Interviewer: The target is an IDEAL domain-containing protein from Brevibacillus, possibly just one domain of it: MKINRGSVLSKEYFLAYIKHIMLVFQLNVEEAKRKTEDQLFRGNMYAYGEETRDNFLKAFDELKLRFK

The starting design is an antibody Fv: VH: QVQLVESGGGVVRPGRSLRLSCAASGFTSTDYIDNWVRQAPGKGLEWVAYINTRRNNKYYRDSVKGRFTISRDDSKNTLYLQMNSLRTEDTAVYYCARDLTEKDEDGKGYIGIYVWGLGTTVTVSS VL: DIVMTQSPLSLSVTPGEPASISCRSSQSSLRSDSYTLADWYLQKPGHSPQLLIYLTLMRASGVPDRFSGSGSGTEYTLKISRVEAEDVGVYYCMQISEGPYTFGQGTKLEIK

Structure prediction before any mutation:
């Protein structure tokens, strides 16, 4: 799986991604985070750089507050 | 070799019912989403409904809600679309299609409608 | 429902030249995070649709690297860096952010 060269994935992208996983697989936020980590990051949270990792974690934190 | 095969199409008058079937074979995934997508003659693609593996998440396009029911029989590995109160605007080729979420050989997961059947034709005509 | 509007509806391209197809989603009821996820499909003449791009950015297995997807907010683009004869068909975007999923109208690509 390849992501655009030199790009940083935004918090907004991850908000949409995680919400989609939650809806389609009927998962809570924690389960959706784990599924995203497995499918996209594959156990290496720095696979796409520090800023992308930080954006993913920010999106998770925001969704965690929304879906307690 | 994964495969989806639709059946049950035909020619019916408005107001009648049909049940479409989609037989799945060769899949090893336990976590997937099944879809029906239709295409009216000379027109674009139109998503109709989906159902997840737990059968507790079903969604329908508004124009078929209340008339169509998506379901699955896991013992037969078969997806269904029960179409009641058919209308002329339901005339289309109906595809079944599966979102694969299985990892491939490289450990890559897919989300997207990756496997499609060949379609079955439904004609609703007076 | 989210409406997906494709542009152009028809393309005629000289082989070897680039092509670009855009797709714009209607406004969502989601407030601060109006990022719409989209897939791209190609339907070749006489065939079932095939997935090209999923989750806005990801190439499906077996899709040549001359295809790429991008998106920003509510606008999405499929690019073909160098069109080949086998690319002929109708291209559809489909939003997957919320149910019901909705396709764009389609863009027919032909060779000049």
């Amino acid at each position: 799986m390849k992501i655009n060269r030199g790009s940083v994935l935004s918090k907004e992208y991850f908000l949409a991604y995680i919400k989609h996983i939650m809806l389609v697989f009927q998962l809570n936020v924690e389960e959706a985070k784990r599924k995203t980590e497995d499918q996209l990051f594959r156990g290496n949270m720095y696979a796409y750089g520090e800023e992308t990792r930080d954006n993913f974690l920010k999106a998770f934190d925001e969704l965690k507050l929304r879906f307690k | 070799q994964v495969q989806l095969v639709e059946s049950g199409g035909g020619v019916v008058r408005p107001g009648r019912s049909l049940r479409l079937s989609c037989a799945a074979s060769g899949f090893t995934s336990t976590d997937y989403i099944d879809n029906w997508v239709r295409q009216a003659p000379g027109k674009g693609l139109e998503w109709v409904a989906y159902i997840n593996t737990r059968r507790n998440n079903k969604y329908y396009r508004d124009s078929v809600k209340g008339r169509f029911t998506i379901s699955r029989d896991d013992s037969k590995n078969t997806l269904y679309l029960q179409m009641n109160s058919l209308r002329t605007e339901d005339t289309a080729v109906y595809y079944c299609a599966r979102d694969l979420t299985e990892k491939d050989e490289d450990g890559k997961g897919y989300i997207g409608i990756y496997v499609w059947g060949l379609g079955t034709t439904v004609t609703v005509s007076s | 429902d989210i409406v997906m509007t494709q542009s152009p509806l028809s393309l005629s391209v000289t082989p070897g030249e680039p092509a670009s197809i855009s797709c714009r989603s209607s406004q969502s009821s989601l407030r601060s995070d109006s990022y719409t996820l989209a897939d791209w499909y190609l339907q070749k003449p006489g065939h079932s649709p095939q997935l090209l791009i999923y989750l806005t950015l990801m190439r499906a297995s077996g899709v040549p690297d001359r295809f790429s997807g991008s998106g920003s907010g509510t606008e999405y683009t499929l690019k073909i860096s160098r069109v080949e004869a086998e690319d002929v068909g109708v291209y559809y975007c489909m939003q997957i952010s919320e149910g019901p999923y909705t396709f764009g109208q389609g863009t027919k690509l032909e060779i000049k």

How does it sit on the target?

Designer: It has no reliable placement. All structures and outcomes here are computed predictions, not laboratory measurements. H: and L: mark the binder's heavy and light chains, each numbered sequentially, and target residues have no prefix.

Interviewer: The first candidate pairs H:G109→I with L:Y101→L. What happens?

Designer: Predicted binding is weaker. CDR-H3 trades a flexible glycine for a branched side chain, and CDR-L3 loses an aromatic ring. Neither design is placed reliably, so contacts cannot explain it.

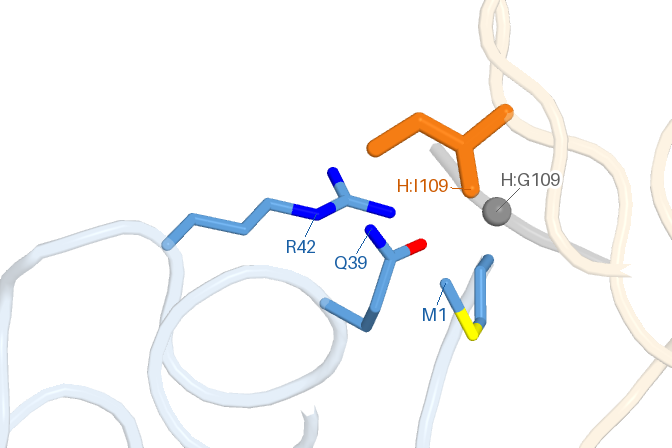
H:G109→I is shown with target M1, Q39 and R42, with the old side chain gray, the new one orange and target residues blue. Each close-up shows one of several predicted models, with close polar atoms joined by dashes; the description keeps to bonds found in a majority of the models.

Interviewer: What about H:I33→N, H:I111→L and L:S97→T?

Designer: Together they weaken predicted binding. CDR-H1 becomes more polar, while the changes in CDR-H3 and CDR-L3 are conservative. The placement stays uncertain.

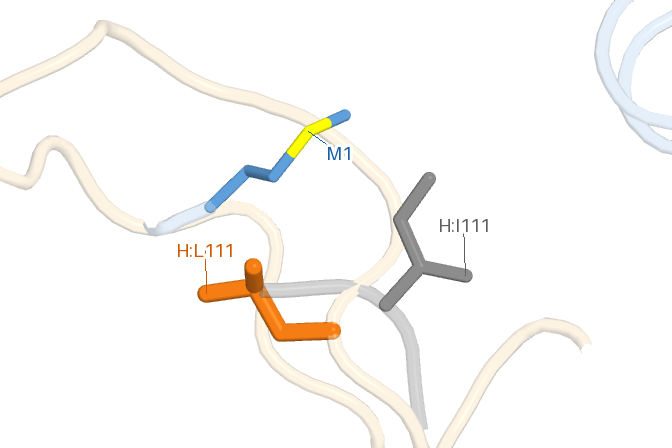
H:I111→L is shown with target M1, the old binder laid onto the new pose.

Interviewer: And H:I33→N with H:Y110→G?

Designer: This pair is also predicted to bind more weakly. Glycine removes a ring and may loosen CDR-H3, but there is no settled interface to check that against.

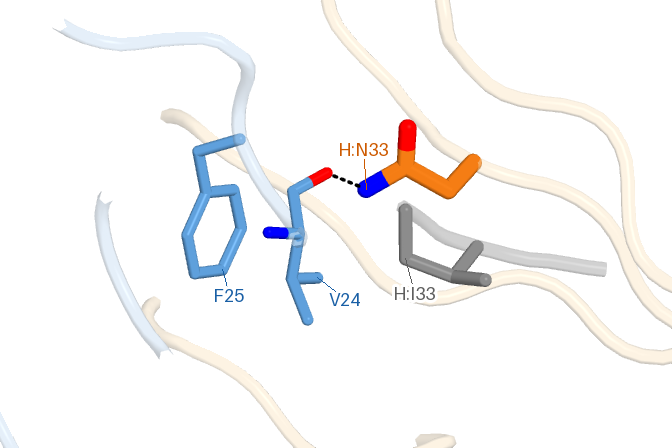
H:I33→N appears with target V24 and F25.

Interviewer: How do H:R54→F, H:N57→F and L:I96→S fare?

Designer: Modelled binding weakens. Two polar CDR-H2 residues turn aromatic and CDR-L3 loses a hydrophobic side chain, without giving the antibody a definite site.

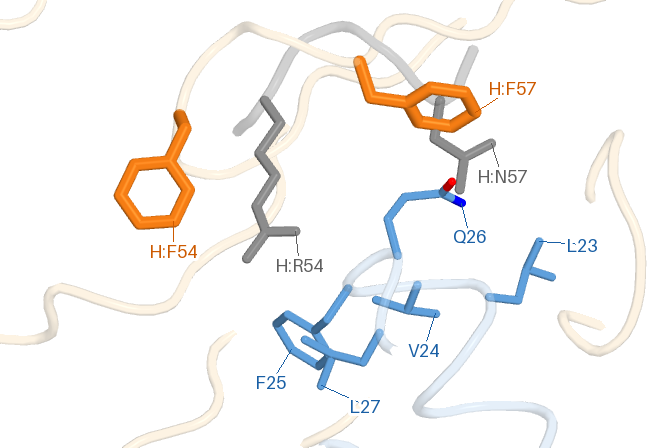
H:N57→F and H:R54→F are drawn with target L23, V24, F25, Q26 and L27.

Interviewer: What does L:L57→K do alone?

Designer: It weakens predicted binding. This CDR-L2 position may prefer a hydrophobic side chain to a charged one, though no dependable contacts confirm that here.

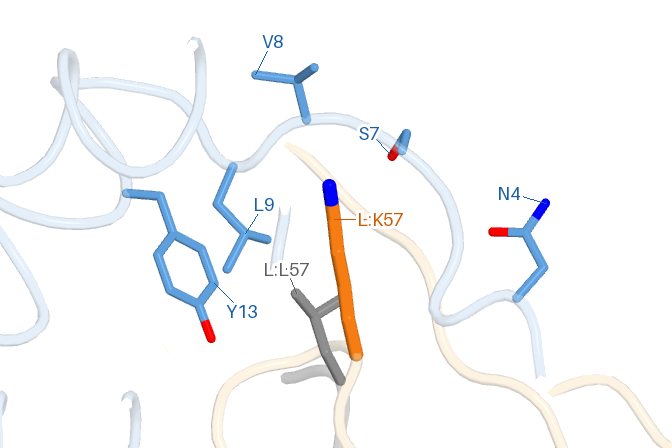
L:L57→K is shown with target N4, S7, V8, L9 and Y13.

Interviewer: And the opposite charge, L:L57→D, with L:Y35→N?

Designer: Predicted binding is again weaker, with the placement unresolved. That fits a preference for leucine over either charge, but losing the CDR-L1 ring could also be responsible.

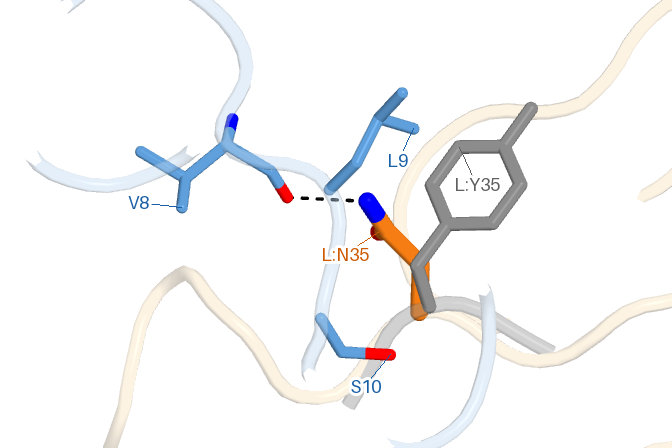
L:Y35→N appears with target V8, L9 and S10, the old binder laid onto the new pose.

Interviewer: What comes of H:K108→D, L:D33→N and L:L37→D?

Designer: Weaker binding is predicted. They reverse a charge in CDR-H3, and remove one acid while adding another in CDR-L1. Without a trustworthy pose, the cause stays open.

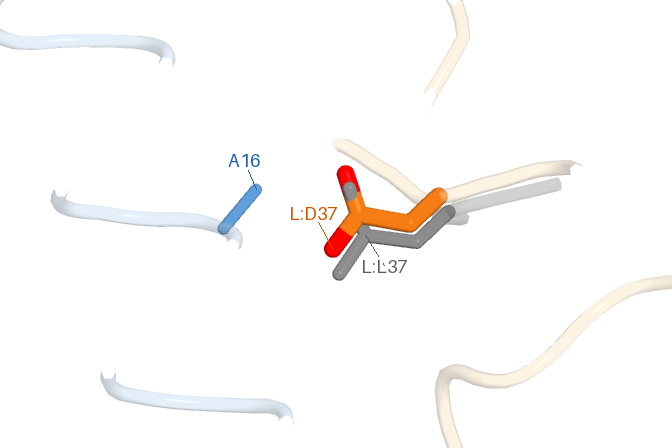
L:L37→D is drawn with target A16, the old binder laid onto the new pose.

Interviewer: How about H:T101→A with L:Y35→R?

Designer: Computed binding is weaker, so the starting design remains the parent sequence. CDR-H3 loses a hydroxyl and CDR-L1 exchanges a ring for a positive charge, with no firm contacts to interpret.

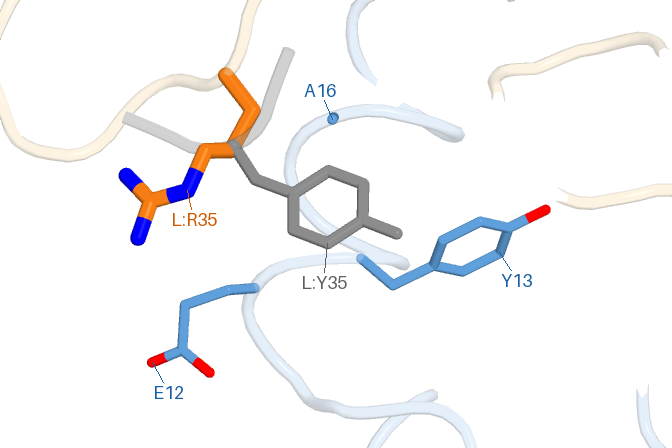
L:Y35→R is shown with target E12, Y13 and A16.

Interviewer: What about H:D99→Y, L:S97→T and L:G99→L?

Designer: Predicted binding is stronger, and all three enter the parent sequence. The antibody now has a defined pose, in which H:Y99 of CDR-H3 hydrogen-bonds to target H20 and rests against F25. Tyrosine plausibly suits this patch by offering both a hydroxyl and a ring. Neither new CDR-L3 residue makes consistent contact, but the three change together, so tyrosine cannot take sole credit.

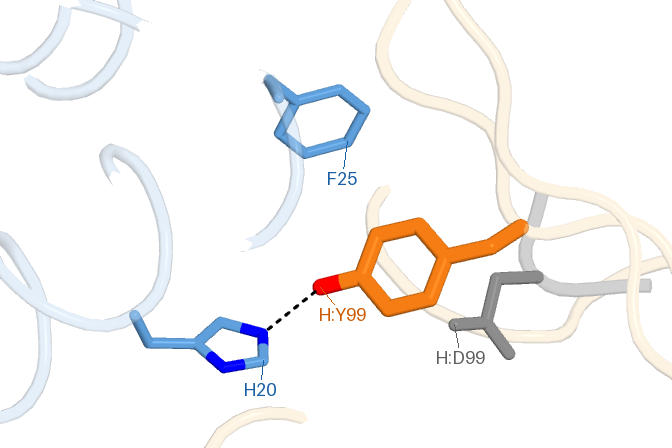
H:D99→Y appears with target H20 and F25.

Interviewer: From that parent sequence, what do L:D33→Q, L:Y35→W and L:L55→N do?

Designer: They weaken predicted binding, and the pose becomes uncertain again. In the parent sequence, L:D33 grazes target E12 and L15, and L:Y35 lies against E12 and Y13. L:L55 meets Y17 and H20 while its backbone hydrogen-bonds to Y13. Asparagine may suit those rings less well than leucine, although the lost charge or bulkier tryptophan could matter too.

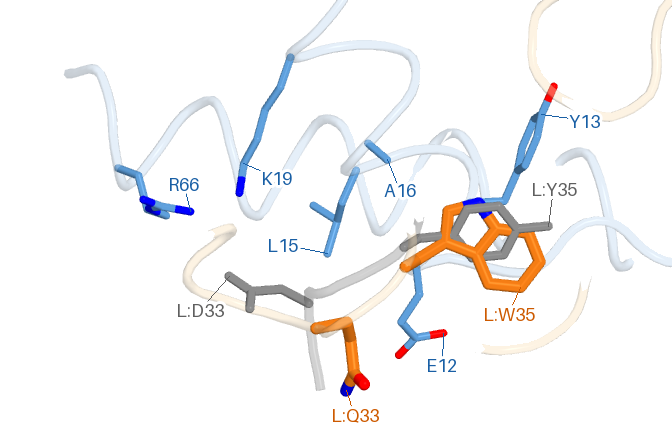
L:Y35→W and L:D33→Q are drawn with target E12, Y13, L15, A16, K19 and R66.

Interviewer: And H:D106→P with H:G109→Y?

Designer: Predicted binding is about the same, so neither is kept. Beforehand, both CDR-H3 residues skim target R42, and H:G109 also brushes Q39. Proline makes no lasting contact, while tyrosine leans on R42, and H:N52 gains a hydrogen bond to the backbone of target V24. Gains and losses may cancel.

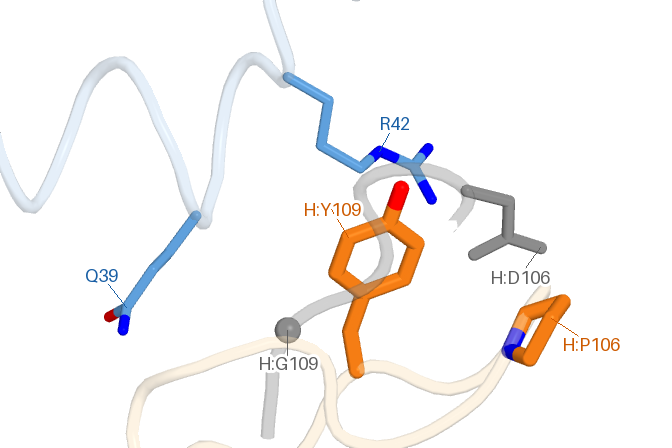
H:G109→Y and H:D106→P are shown with target Q39 and R42.

Interviewer: How does H:I33→N fare with L:M58→F?

Designer: This candidate is predicted to bind more strongly and becomes the parent sequence. Where H:I33 rests against target V24, asparagine hydrogen-bonds to that residue's backbone. In CDR-L2, phenylalanine keeps methionine's contacts with target I3 and L40 and adds M1, perhaps covering that hydrophobic patch more fully. Neither mutation is isolated, and H:I33→N also occurs in two earlier candidates with weaker predicted binding.

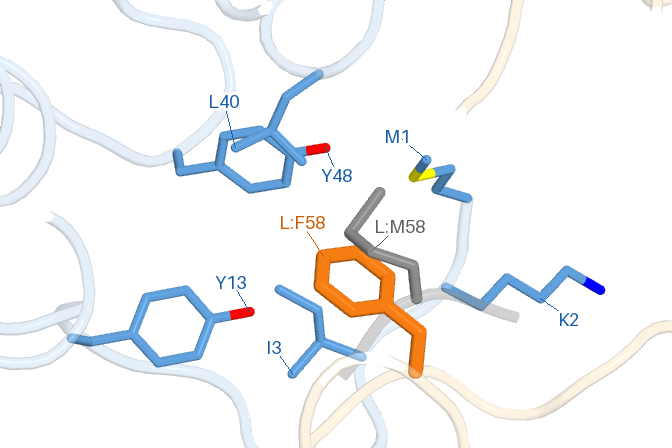
L:M58→F appears with target M1, K2, I3, Y13, L40 and Y48.

Interviewer: What follows from H:K108→Y, L:L55→F and L:I96→L?

Designer: Modelled binding is weaker. Both light-chain positions keep their backbone hydrogen bonds and packing, and L:F55 adds contact with target H20. However, H:K108 lies against target R42, whereas its replacement meets R5, and the salt bridge from H:D104 to R42 disappears. Losing hold of R42 is a plausible cause.

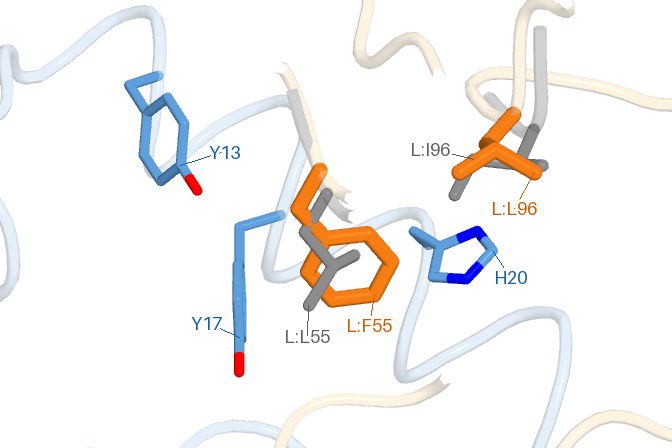
L:L55→F and L:I96→L are drawn with target Y13, Y17 and H20.

Interviewer: What about L:R59→L alone?

Designer: Predicted binding is essentially unchanged, and arginine stays. Both side chains allow a hydrogen bond between this CDR-L2 position's backbone and that of target K2. Leucine gives up a hydrogen bond to N4 but lies against K2, apparently an even trade.

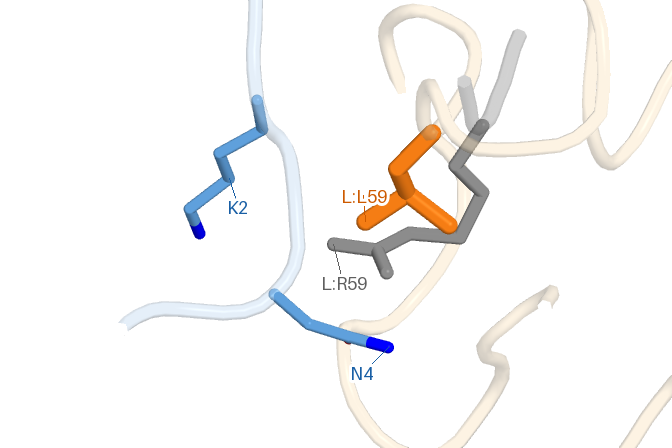
L:R59→L is shown with target K2 and N4.

Interviewer: And L:T36→V?

Designer: Predicted binding is far stronger, and valine joins the parent sequence. Threonine has no consistent target contact at this CDR-L1 position, and valine only brushes A16, which hardly explains the gain. Elsewhere, L:T97 now meets target A16 and K19, and L:E98 forms a salt bridge with K19. Meanwhile, H:N57 loses its hydrogen bond to Q26, and L:Y35 its contact with Y13. Replacing a hydroxyl with a methyl may reseat the light-chain loops on the helix.

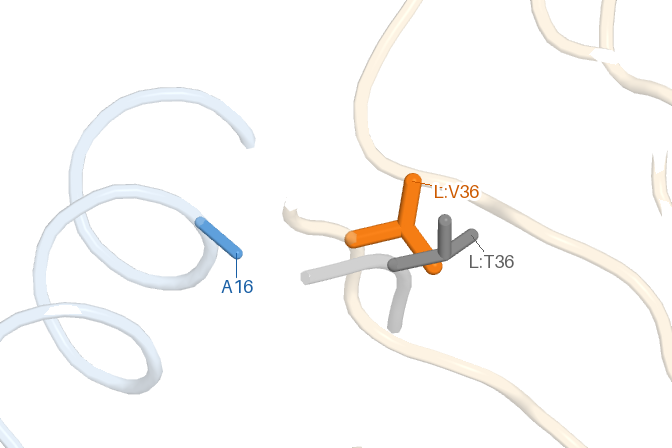
L:T36→V appears with target A16.

Interviewer: What do H:N33→I, L:E98→I and L:L99→W do?

Designer: They make predicted binding much weaker, and none is kept. H:I33 sits against target V24, which asparagine by now only grazes. But L:I98 cannot form the K19 salt bridge, and tryptophan loses leucine's contact with target L23. The hydrogen bond from H:N52 to Q26 also goes, as does the packing of H:Y99 against H20. The CDR-L3 losses probably contribute, though their shares are unknown.

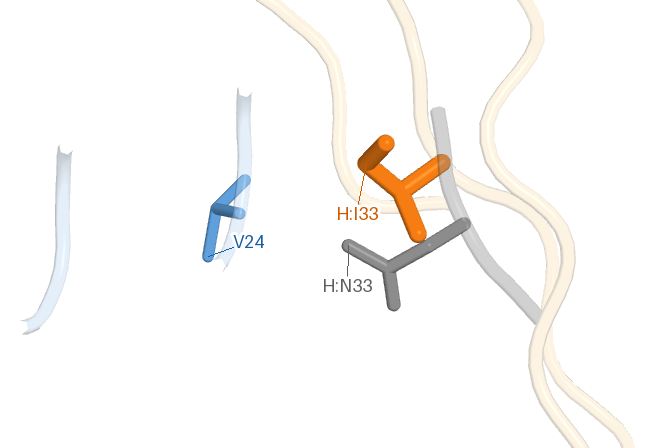
H:N33→I is drawn with target V24.

Interviewer: Which design is best overall?

Designer: The one carrying H:I33→N, H:D99→Y, L:T36→V, L:M58→F, L:S97→T and L:G99→L. Its interface is confidently modelled, and predicted binding is far stronger than at the start.

Its sequence is: VH: QVQLVESGGGVVRPGRSLRLSCAASGFTSTDYNDNWVRQAPGKGLEWVAYINTRRNNKYYRDSVKGRFTISRDDSKNTLYLQMNSLRTEDTAVYYCARYLTEKDEDGKGYIGIYVWGLGTTVTVSS VL: DIVMTQSPLSLSVTPGEPASISCRSSQSSLRSDSYVLADWYLQKPGHSPQLLIYLTLFRASGVPDRFSGSGSGTEYTLKISRVEAEDVGVYYCMQITELPYTFGQGTKLEIK

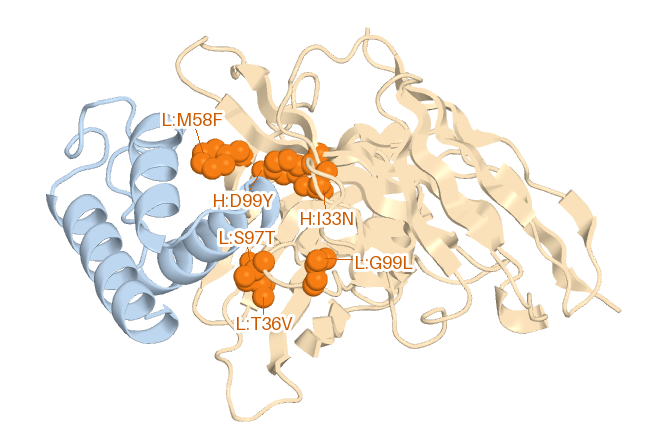
The whole final complex shows the target in pale blue and the binder in pale orange, with side chains that differ from the start as orange spheres.

Interviewer: So what does this target want from a binder?

Designer: The predictions favor hydrophobic and aromatic side chains along the helix from target Y13 to F25. H:Y99 hydrogen-bonds to H20 and covers V24 and F25. L:L37 spans Y13, A16, Y17 and H20, L:L57 meets Y13, and L:L99 and L:Y101 share target L23. L:F58 covers the patch of M1, I3 and L40. Small, nonpolar L:V36 is the only gain traced to a single mutation, despite making little contact.

Acidic residues answer the target's positive charges, pairing L:E98 with K19, H:D104 with R42 and L:D33 with R66. H:N52 hydrogen-bonds to Q26, while the backbones of L:L55, L:I96, H:Y110 and H:K108 bond to Y13, H20, Q39 and R42, respectively.

The predictions argue against a charge in place of L:L57 and, on evidence from combined mutations, against giving up the K19 or R42 salt bridges. Extra aromatic bulk is no dependable gain, and the favored designs add it while keeping those polar partners within reach.